The target is an SH3b domain-containing protein from Actinomycetes, possibly a single domain of a longer chain. The site is a patch of strands and loops with aromatic and charged side chains, approached here by an 84-residue helical minibinder.

Target sequence: MSRLRSAAATLAVTAGLLGGGVMTAPSASAADCWTPRQAGSHNQWANSGGDAISHSGPYGACESYNVRDAWVSVACKYQNTHGNWWYYTDWGWIYGAKYLSFPYGGVTTTCTR

Starting binder: EEEEEAAEEEAEDAEKKPPKSKKERKKFKKFKKEMKKILKQGPNKKSKKKFLIVMHDFQLSLPKDAREEYFPVFKRYHDKFFKQ

Structure prediction before any mutation:
Amino acid sequence: MSRLRSAAATLAVTAGLLGGGVMTAPSASAADCWTPRQAGSHNQWANSGGDAISHSGPYGACESYNVRDAWVSVACKYQNTHGNWWYYTDWGWIYGAKYLSFPYGGVTTTCTR
Amino acid sequence: EEEEEAAEEEAEDAEKKPPKSKKERKKFKKFKKEMKKILKQGPNKKSKKKFLIVMHDFQLSLPKDAREEYFPVFKRYHDKFFKQ
Repeated sequence: MSRLRSAAATLAVTAGLLGGGVMTAPSASAADCWTPRQAGSHNQWANSGGDAISHSGPYGACESYNVRDAWVSVACKYQNTHGNWWYYTDWGWIYGAKYLSFPYGGVTTTCTR
Repeated sequence: EEEEEAAEEEAEDAEKKPPKSKKERKKFKKFKKEMKKILKQGPNKKSKKKFLIVMHDFQLSLPKDAREEYFPVFKRYHDKFFKQ
């Protein structure tokens, strides 16, 4: 049920008929890949170690881009629905537990949609 | 000579610039010159993009340990630019 297309396939192409649990439950899809209102602001510095990967949203399934080892400015943090902490940086969303360290203090601002 | 200049300039800020080599020092001087131009423009959509590119490229041009020593400089320019 990738696109929530329900029912008789023909009927499913009807607008809005995106399948079950469907119409209310986006998963790791485009709906999960958003830019926070805090984009462009600065809350804390982090070091991105190794081959940190920047994403278009706070989930691993969101489109990704490679970010190399660098100091990055972090605007805000967000705990996704899986309990994972993600950080919105000048280069996009980065998963903190694997890629970011905060030697000069933690992020206090929460990302909002 | 350069160490004395650096010490005077940043009496308050520590390892603003470890004088590793002439090549590194030239890269840093070019970085500062570019940042001064960007600071004069003030923050707008175009200058913010240029700031991030110049900052990132300079970091990637440095050895990993030198990036740590330059962090106070990165923070200073970032603060100057975005707190304007």

Every structure and binding effect described here was computed, not measured.

In the starting model, binder helix 3 lay against the target's R68, A70, W71, D90 and W91, while helix 4 met its W45, D69, W71, S73 and Y104. Each trial was built on, and compared with, the best design so far, called the parent.

## Trial 1: Q59V

Q59V reduced predicted binding. In the parent, this helix 3 glutamine rested against the target's A70 and W71 and hydrogen-bonded to the W71 backbone. Valine is shorter and has no polar group for that bond, which may explain why the variant could not be placed reliably. The starting design stayed the parent.

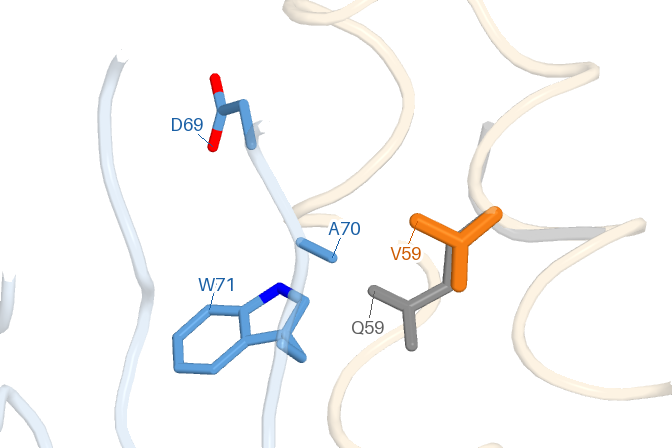
Q59V overlaid on the parent's pose near target D69, A70 and W71, with the old side chain gray, the new one orange and target residues blue. The close-ups each come from a single predicted structure, whose polar contacts are dashed; the discussion ignores those that don't recur across predictions.

## Trial 2: H56N+R67W

With H56N+R67W, predicted affinity was lower, and the pair was dropped. Binder H56 had touched target W91, and binder R67 had formed a salt bridge with target D69 and a hydrogen bond to its backbone. Tryptophan removes that positive charge and asparagine offers less surface than histidine, so either could have hurt. No dependable pose emerged.

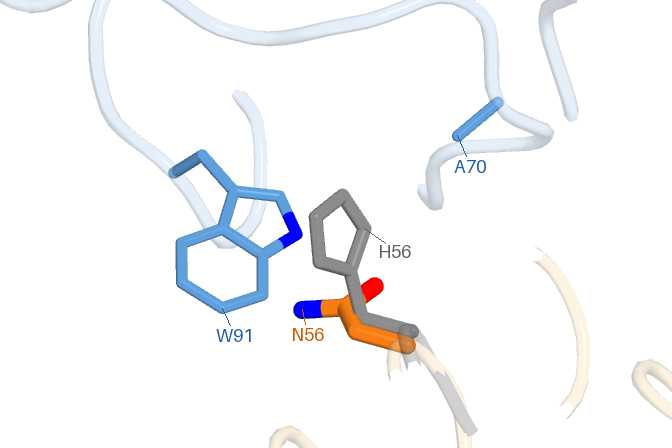
H56N overlaid on the parent's pose, with target A70 and W91.

## Trial 3: Q59D+F71L

Predicted binding was reduced by Q59D+F71L, so the parent stood. Aspartate shortened the side chain that had reached the target's W71 backbone, while leucine replaced a helix 4 ring lying against target W45, W71 and Y104. The variant's placement was uncertain, and this trial could not separate the two effects.

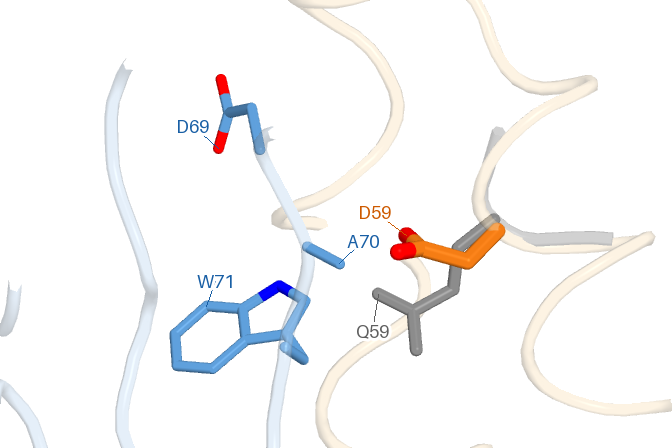
Q59D overlaid on the parent's pose beside target D69, A70 and W71.

## Trial 4: F71V+K75A

F71V+K75A improved predicted binding greatly and became the parent. Binder V71 kept contact with target W45 and W71 but no longer reached Y104, and A75 touched W45 as the lysine had.

The surroundings shifted too. Binder M55 met target W45, and binder E68 settled against target W71 and hydrogen-bonded to Y104. Target W71 lost its contact with binder F74 and its bond to the backbone of binder R67. Smaller side chains may have let the helices sit better against the tryptophans, though neither substitution can be credited alone.

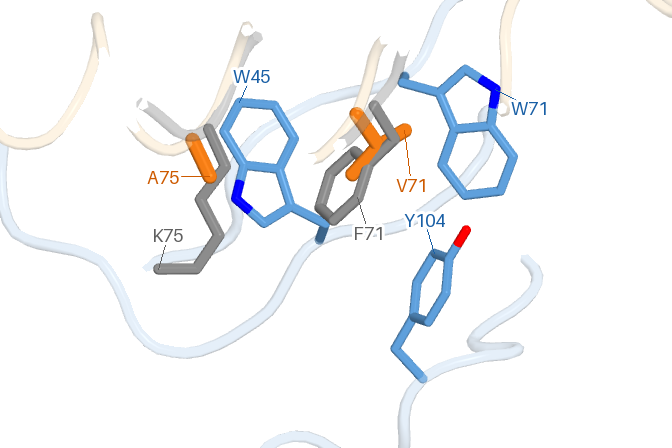
F71V and K75A with target W45, W71 and Y104, the old binder overlaid on the new pose.

## Trial 5: K48M+F82V

Predicted affinity was much lower for K48M+F82V, which was discarded. Binder position 48 had no lasting target contact with either side chain. Binder F82 had grazed target G40 and D90, whereas valine brushed only G40. A hydrogen bond from binder H56 to the target's R68 backbone also disappeared. These modest changes do not readily explain so large a drop.

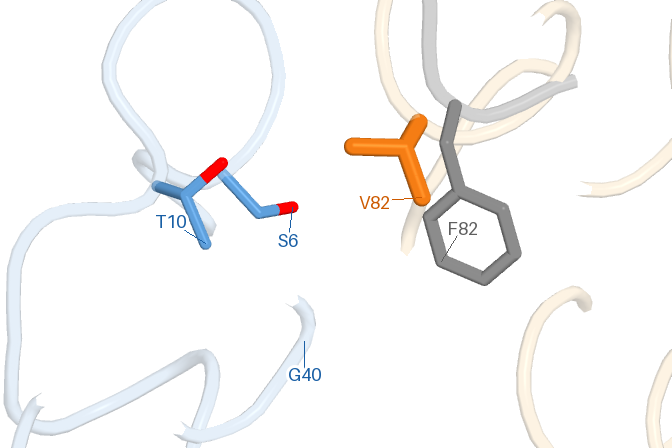
F82V with target S6, T10 and G40, the old binder overlaid on the new pose.

## Trial 6: H56Q

H56Q gave higher predicted affinity and was carried forward. Glutamine kept the histidine's contacts with target R68 and W91 but lacked its hydrogen bond to the R68 backbone. Meanwhile, binder R67 formed a salt bridge with target D69, as it had in the starting design. A flexible side chain here may have let the binder settle better against that charged loop.

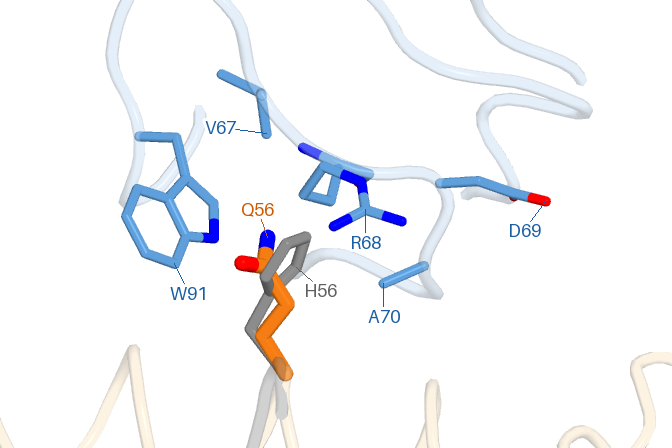
H56Q among target V67, R68, D69, A70 and W91.

## Trial 7: L60A+E68D

L60A+E68D reduced predicted binding and was not kept. Binder L60 had leaned on target R68, which alanine hardly reached. On helix 4, D68 touched and hydrogen-bonded to target W71 but lost the glutamate's contact and bond with Y104, probably for lack of length. Binder Q56 gained a bond to the target's R68 backbone and binder D57 a salt bridge with R68, evidently too little to compensate.

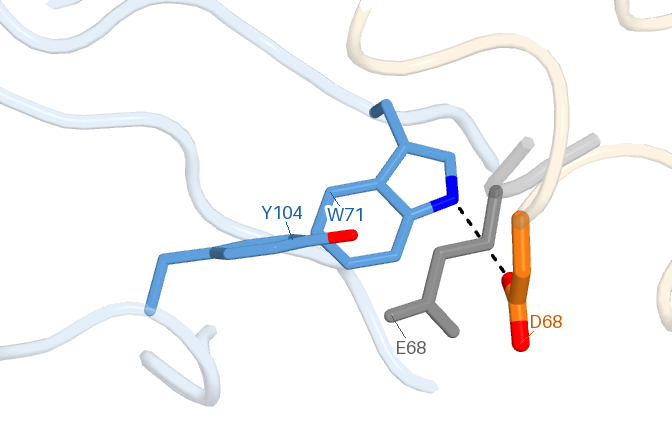
E68D beside target W71 and Y104.

## Trial 8: E68W+A75L

For E68W+A75L, predicted binding was sharply reduced, and the parent was retained. The binder adopted a different pose. Its position 68 left target W71 and Y104 for H55, S56, E63, S64 and Y65, hydrogen-bonding to E63, and its position 75 moved from target W45 to W91. The larger side chains plausibly did not fit the original arrangement, and their new contacts were no adequate replacement.

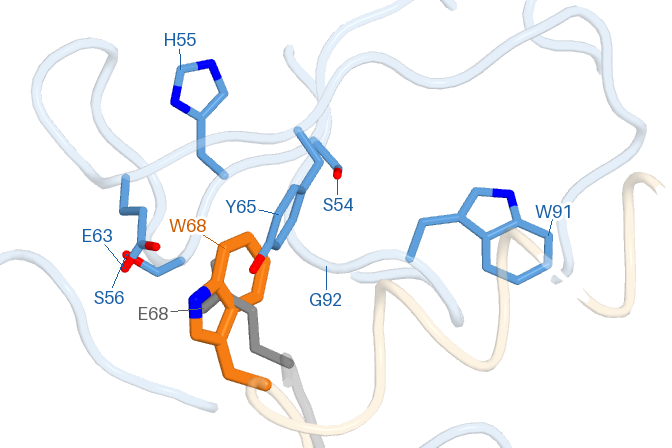
E68W with target S54, H55, S56, E63, Y65, W91 and G92, the old binder overlaid on the new pose.

## Trial 9: Q59M

Q59M made predicted affinity far lower and was rejected. Methionine has roughly the reach of glutamine but no amide to bond with the target's W71 backbone, and the model found no reliable placement. Together with the valine result, this suggested that nonpolar contact with target A70 and W71 was not enough.

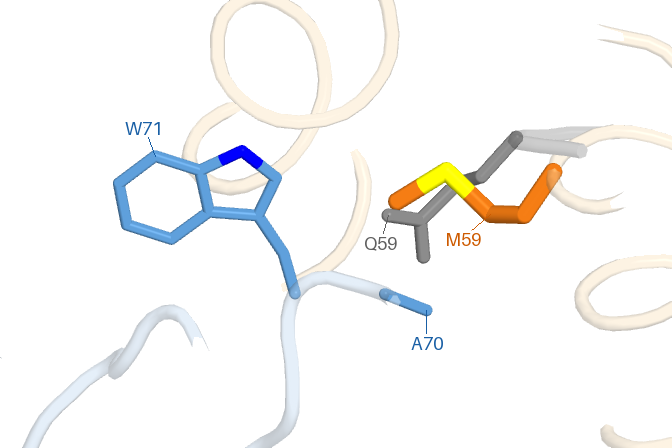
Q59M overlaid on the parent's pose next to target A70 and W71.

## Trial 10: E68K+F82A

Predicted affinity fell with E68K+F82A, leaving the parent in place. Binder K68 still touched target W71 but lost both the contact and the hydrogen bond with Y104; unlike glutamate, lysine cannot accept a bond from the tyrosine hydroxyl. Binder A82 gave up the phenylalanine's contact with target G40. Either loss might have mattered, despite a new contact between binder H78 and target H42.

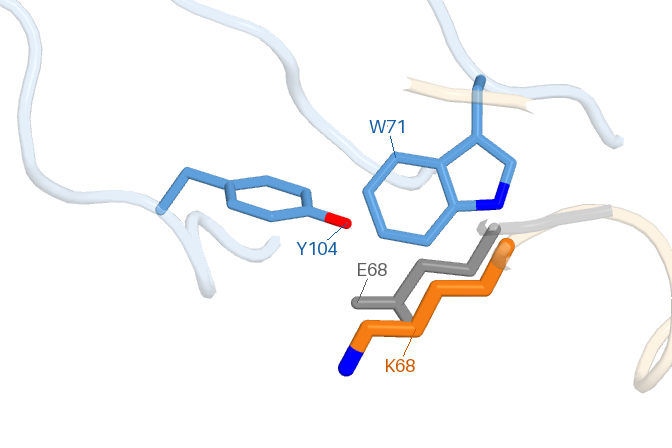
E68K near target W71 and Y104.

## Trial 11: H78T

H78T lowered predicted affinity and was set aside. The helix 4 histidine had lain against target W45 and S73 and hydrogen-bonded to S73 and D90. Threonine touched only target H42, and binder F82 also shifted from G40 to H42. The imidazole ring apparently supplied a combination of flat surface and polar reach that a short hydroxyl side chain could not.

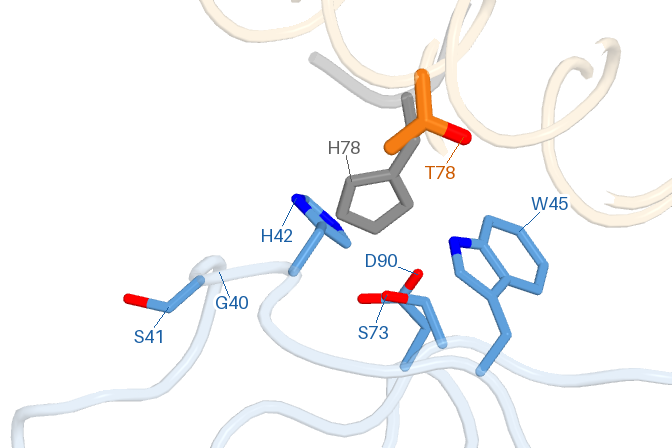
H78T with target G40, S41, H42, W45, S73 and D90.

## Trial 12: L52Y+V71R

L52Y+V71R brought a large reduction in predicted binding and went no further. Binder L52 had sat against target D90 and W91, and binder V71 against target W45 and W71. Both replacements are bigger and more polar, and arginine puts a charge beside the tryptophans. Crowding at either spot is plausible, but there was no trustworthy pose to inspect.

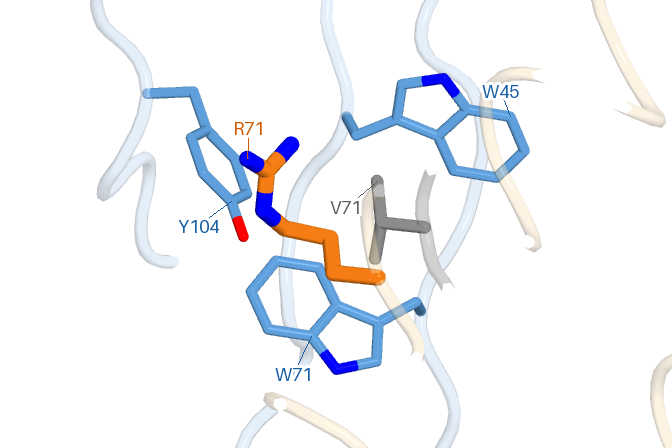
V71R overlaid on the parent's pose with target W45, W71 and Y104.

## Trial 13: Q59D

With Q59D alone, predicted binding was strongly reduced, and the parent held. The variant had no well-defined placement. Aspartate is shorter than glutamine, cannot donate a hydrogen bond, and brings negative charge near target D69, so it probably could not reproduce the bond to the target's W71 backbone. It may therefore have accounted for the loss in trial 3, though that parent was different.

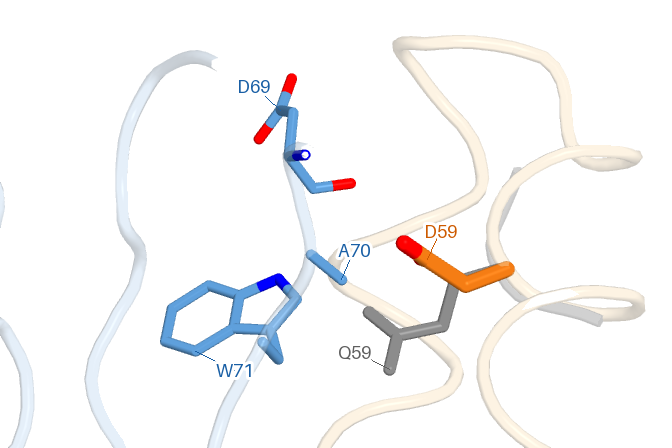
Q59D overlaid on the parent's pose, showing target D69, A70 and W71.

## Trial 14: Q59Y

Predicted affinity was far lower with Q59Y, which was also dropped. Again the binder could not be positioned with confidence. Tyrosine can hydrogen-bond, but its hydroxyl sits at the end of a bulky, rigid ring. All the replacements at this position pointed to a need for glutamine's particular reach and amide beside target A70 and W71.

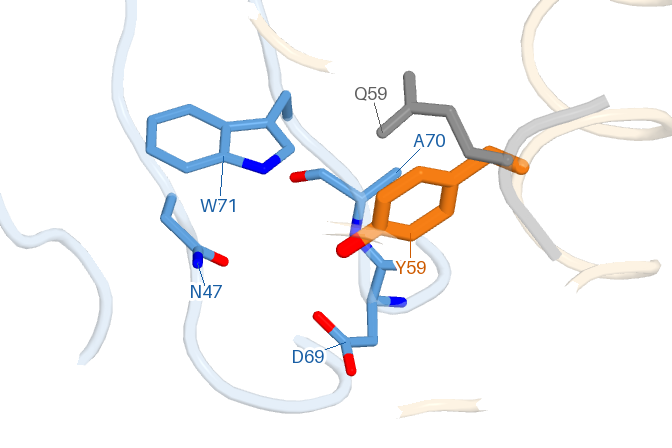
Q59Y overlaid on the parent's pose with target N47, D69, A70 and W71.

## Trial 15: E10K+L60Q

E10K+L60Q improved predicted binding and became the parent. Binder Q60 kept the leucine's contact with target R68 and added a hydrogen bond to the D69 backbone. Nearby, binder Q56 bonded to both the side chain and backbone of target R68, and binder D57 formed a salt bridge with it.

Position 10, on binder helix 1, made no lasting target contact before or after. The polar network makes L60Q the likelier cause, but an indirect effect of the charge reversal cannot be excluded.

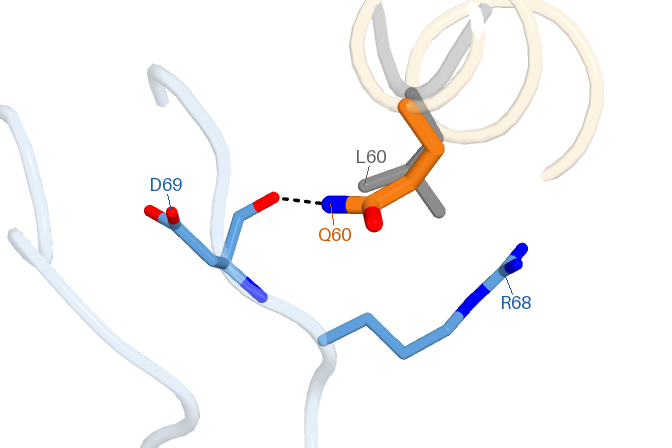
L60Q beside target R68 and D69.

## Trial 16: L52F+H78L

Predicted binding was heavily reduced by L52F+H78L, and the pair was discarded. Phenylalanine added bulk where binder L52 met target D90 and W91, while leucine removed the groups with which binder H78 bonded to target S73 and D90. No reliable pose was found. The histidine is a reasonable suspect given trial 11, though both could have contributed.

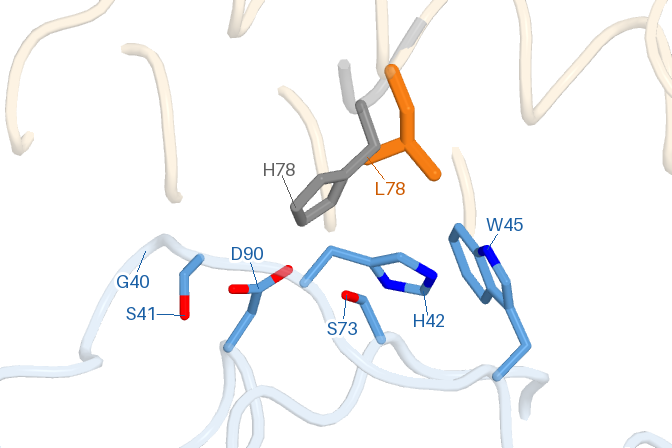
H78L overlaid on the parent's pose with target G40, S41, H42, W45, S73 and D90.

## Trial 17: Q56Y

Q56Y gave lower predicted affinity and was not adopted. Tyrosine kept the bond to the target's R68 backbone and the W91 contact, and it reached A70, but it lost glutamine's other interactions with R68. That arginine also lost the salt bridge from binder D57 and the contact with binder Q60. Binder K64 and R67 gained interactions with target D69, yet the ring seems to have disrupted more than it added.

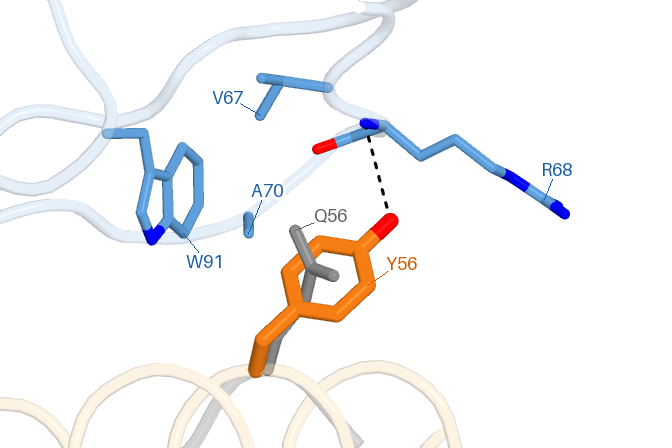
Q56Y among target V67, R68, A70 and W91.

## What the predictions favor

The best design came from trial 15 and carried E10K+H56Q+L60Q+F71V+K75A. Its predicted affinity was much higher than the starting design's, and its interface was modelled with confidence.

Final binder: EEEEEAAEEKAEDAEKKPPKSKKERKKFKKFKKEMKKILKQGPNKKSKKKFLIVMQDFQQSLPKDAREEYVPVFARYHDKFFKQ

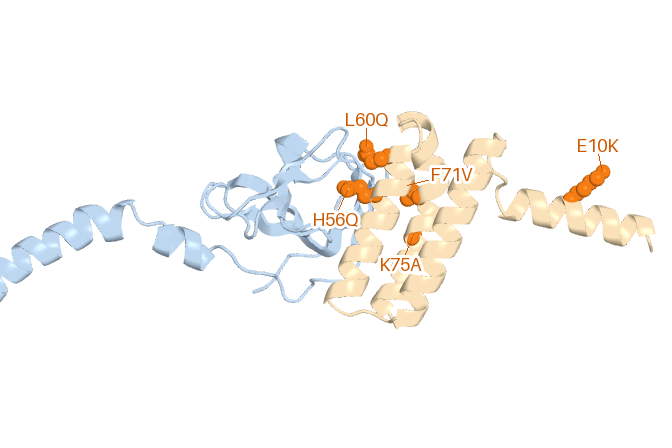
The final complex, with the target pale blue, the binder pale orange and side chains that differ from the start as orange spheres.

On binder helix 3, the predictions favored glutamine at 59, bonded to the target's W71 backbone; every alternative tried left the pose uncertain. The target's R68 and D69 suited flexible polar partners and complementary charges: binder Q56, D57 and Q60 around R68, and helix 4's K64 and R67 paired with D69.

Against target W45 and W71, the favored arrangement was compact and nonpolar, with binder V71 and A75 supported by M55 and F74. Around them, glutamate at binder 68 reached target Y104, histidine at 78 linked target S73 and D90, L52 lay against target W91, and F82 met target G40.

The clearest things to avoid were replacing binder Q59, putting threonine at 78 and putting tyrosine at 56. The predictions also argued against enlarging binder 52, 71 or 75, changing E68, or trimming F82, although that evidence came only from paired substitutions.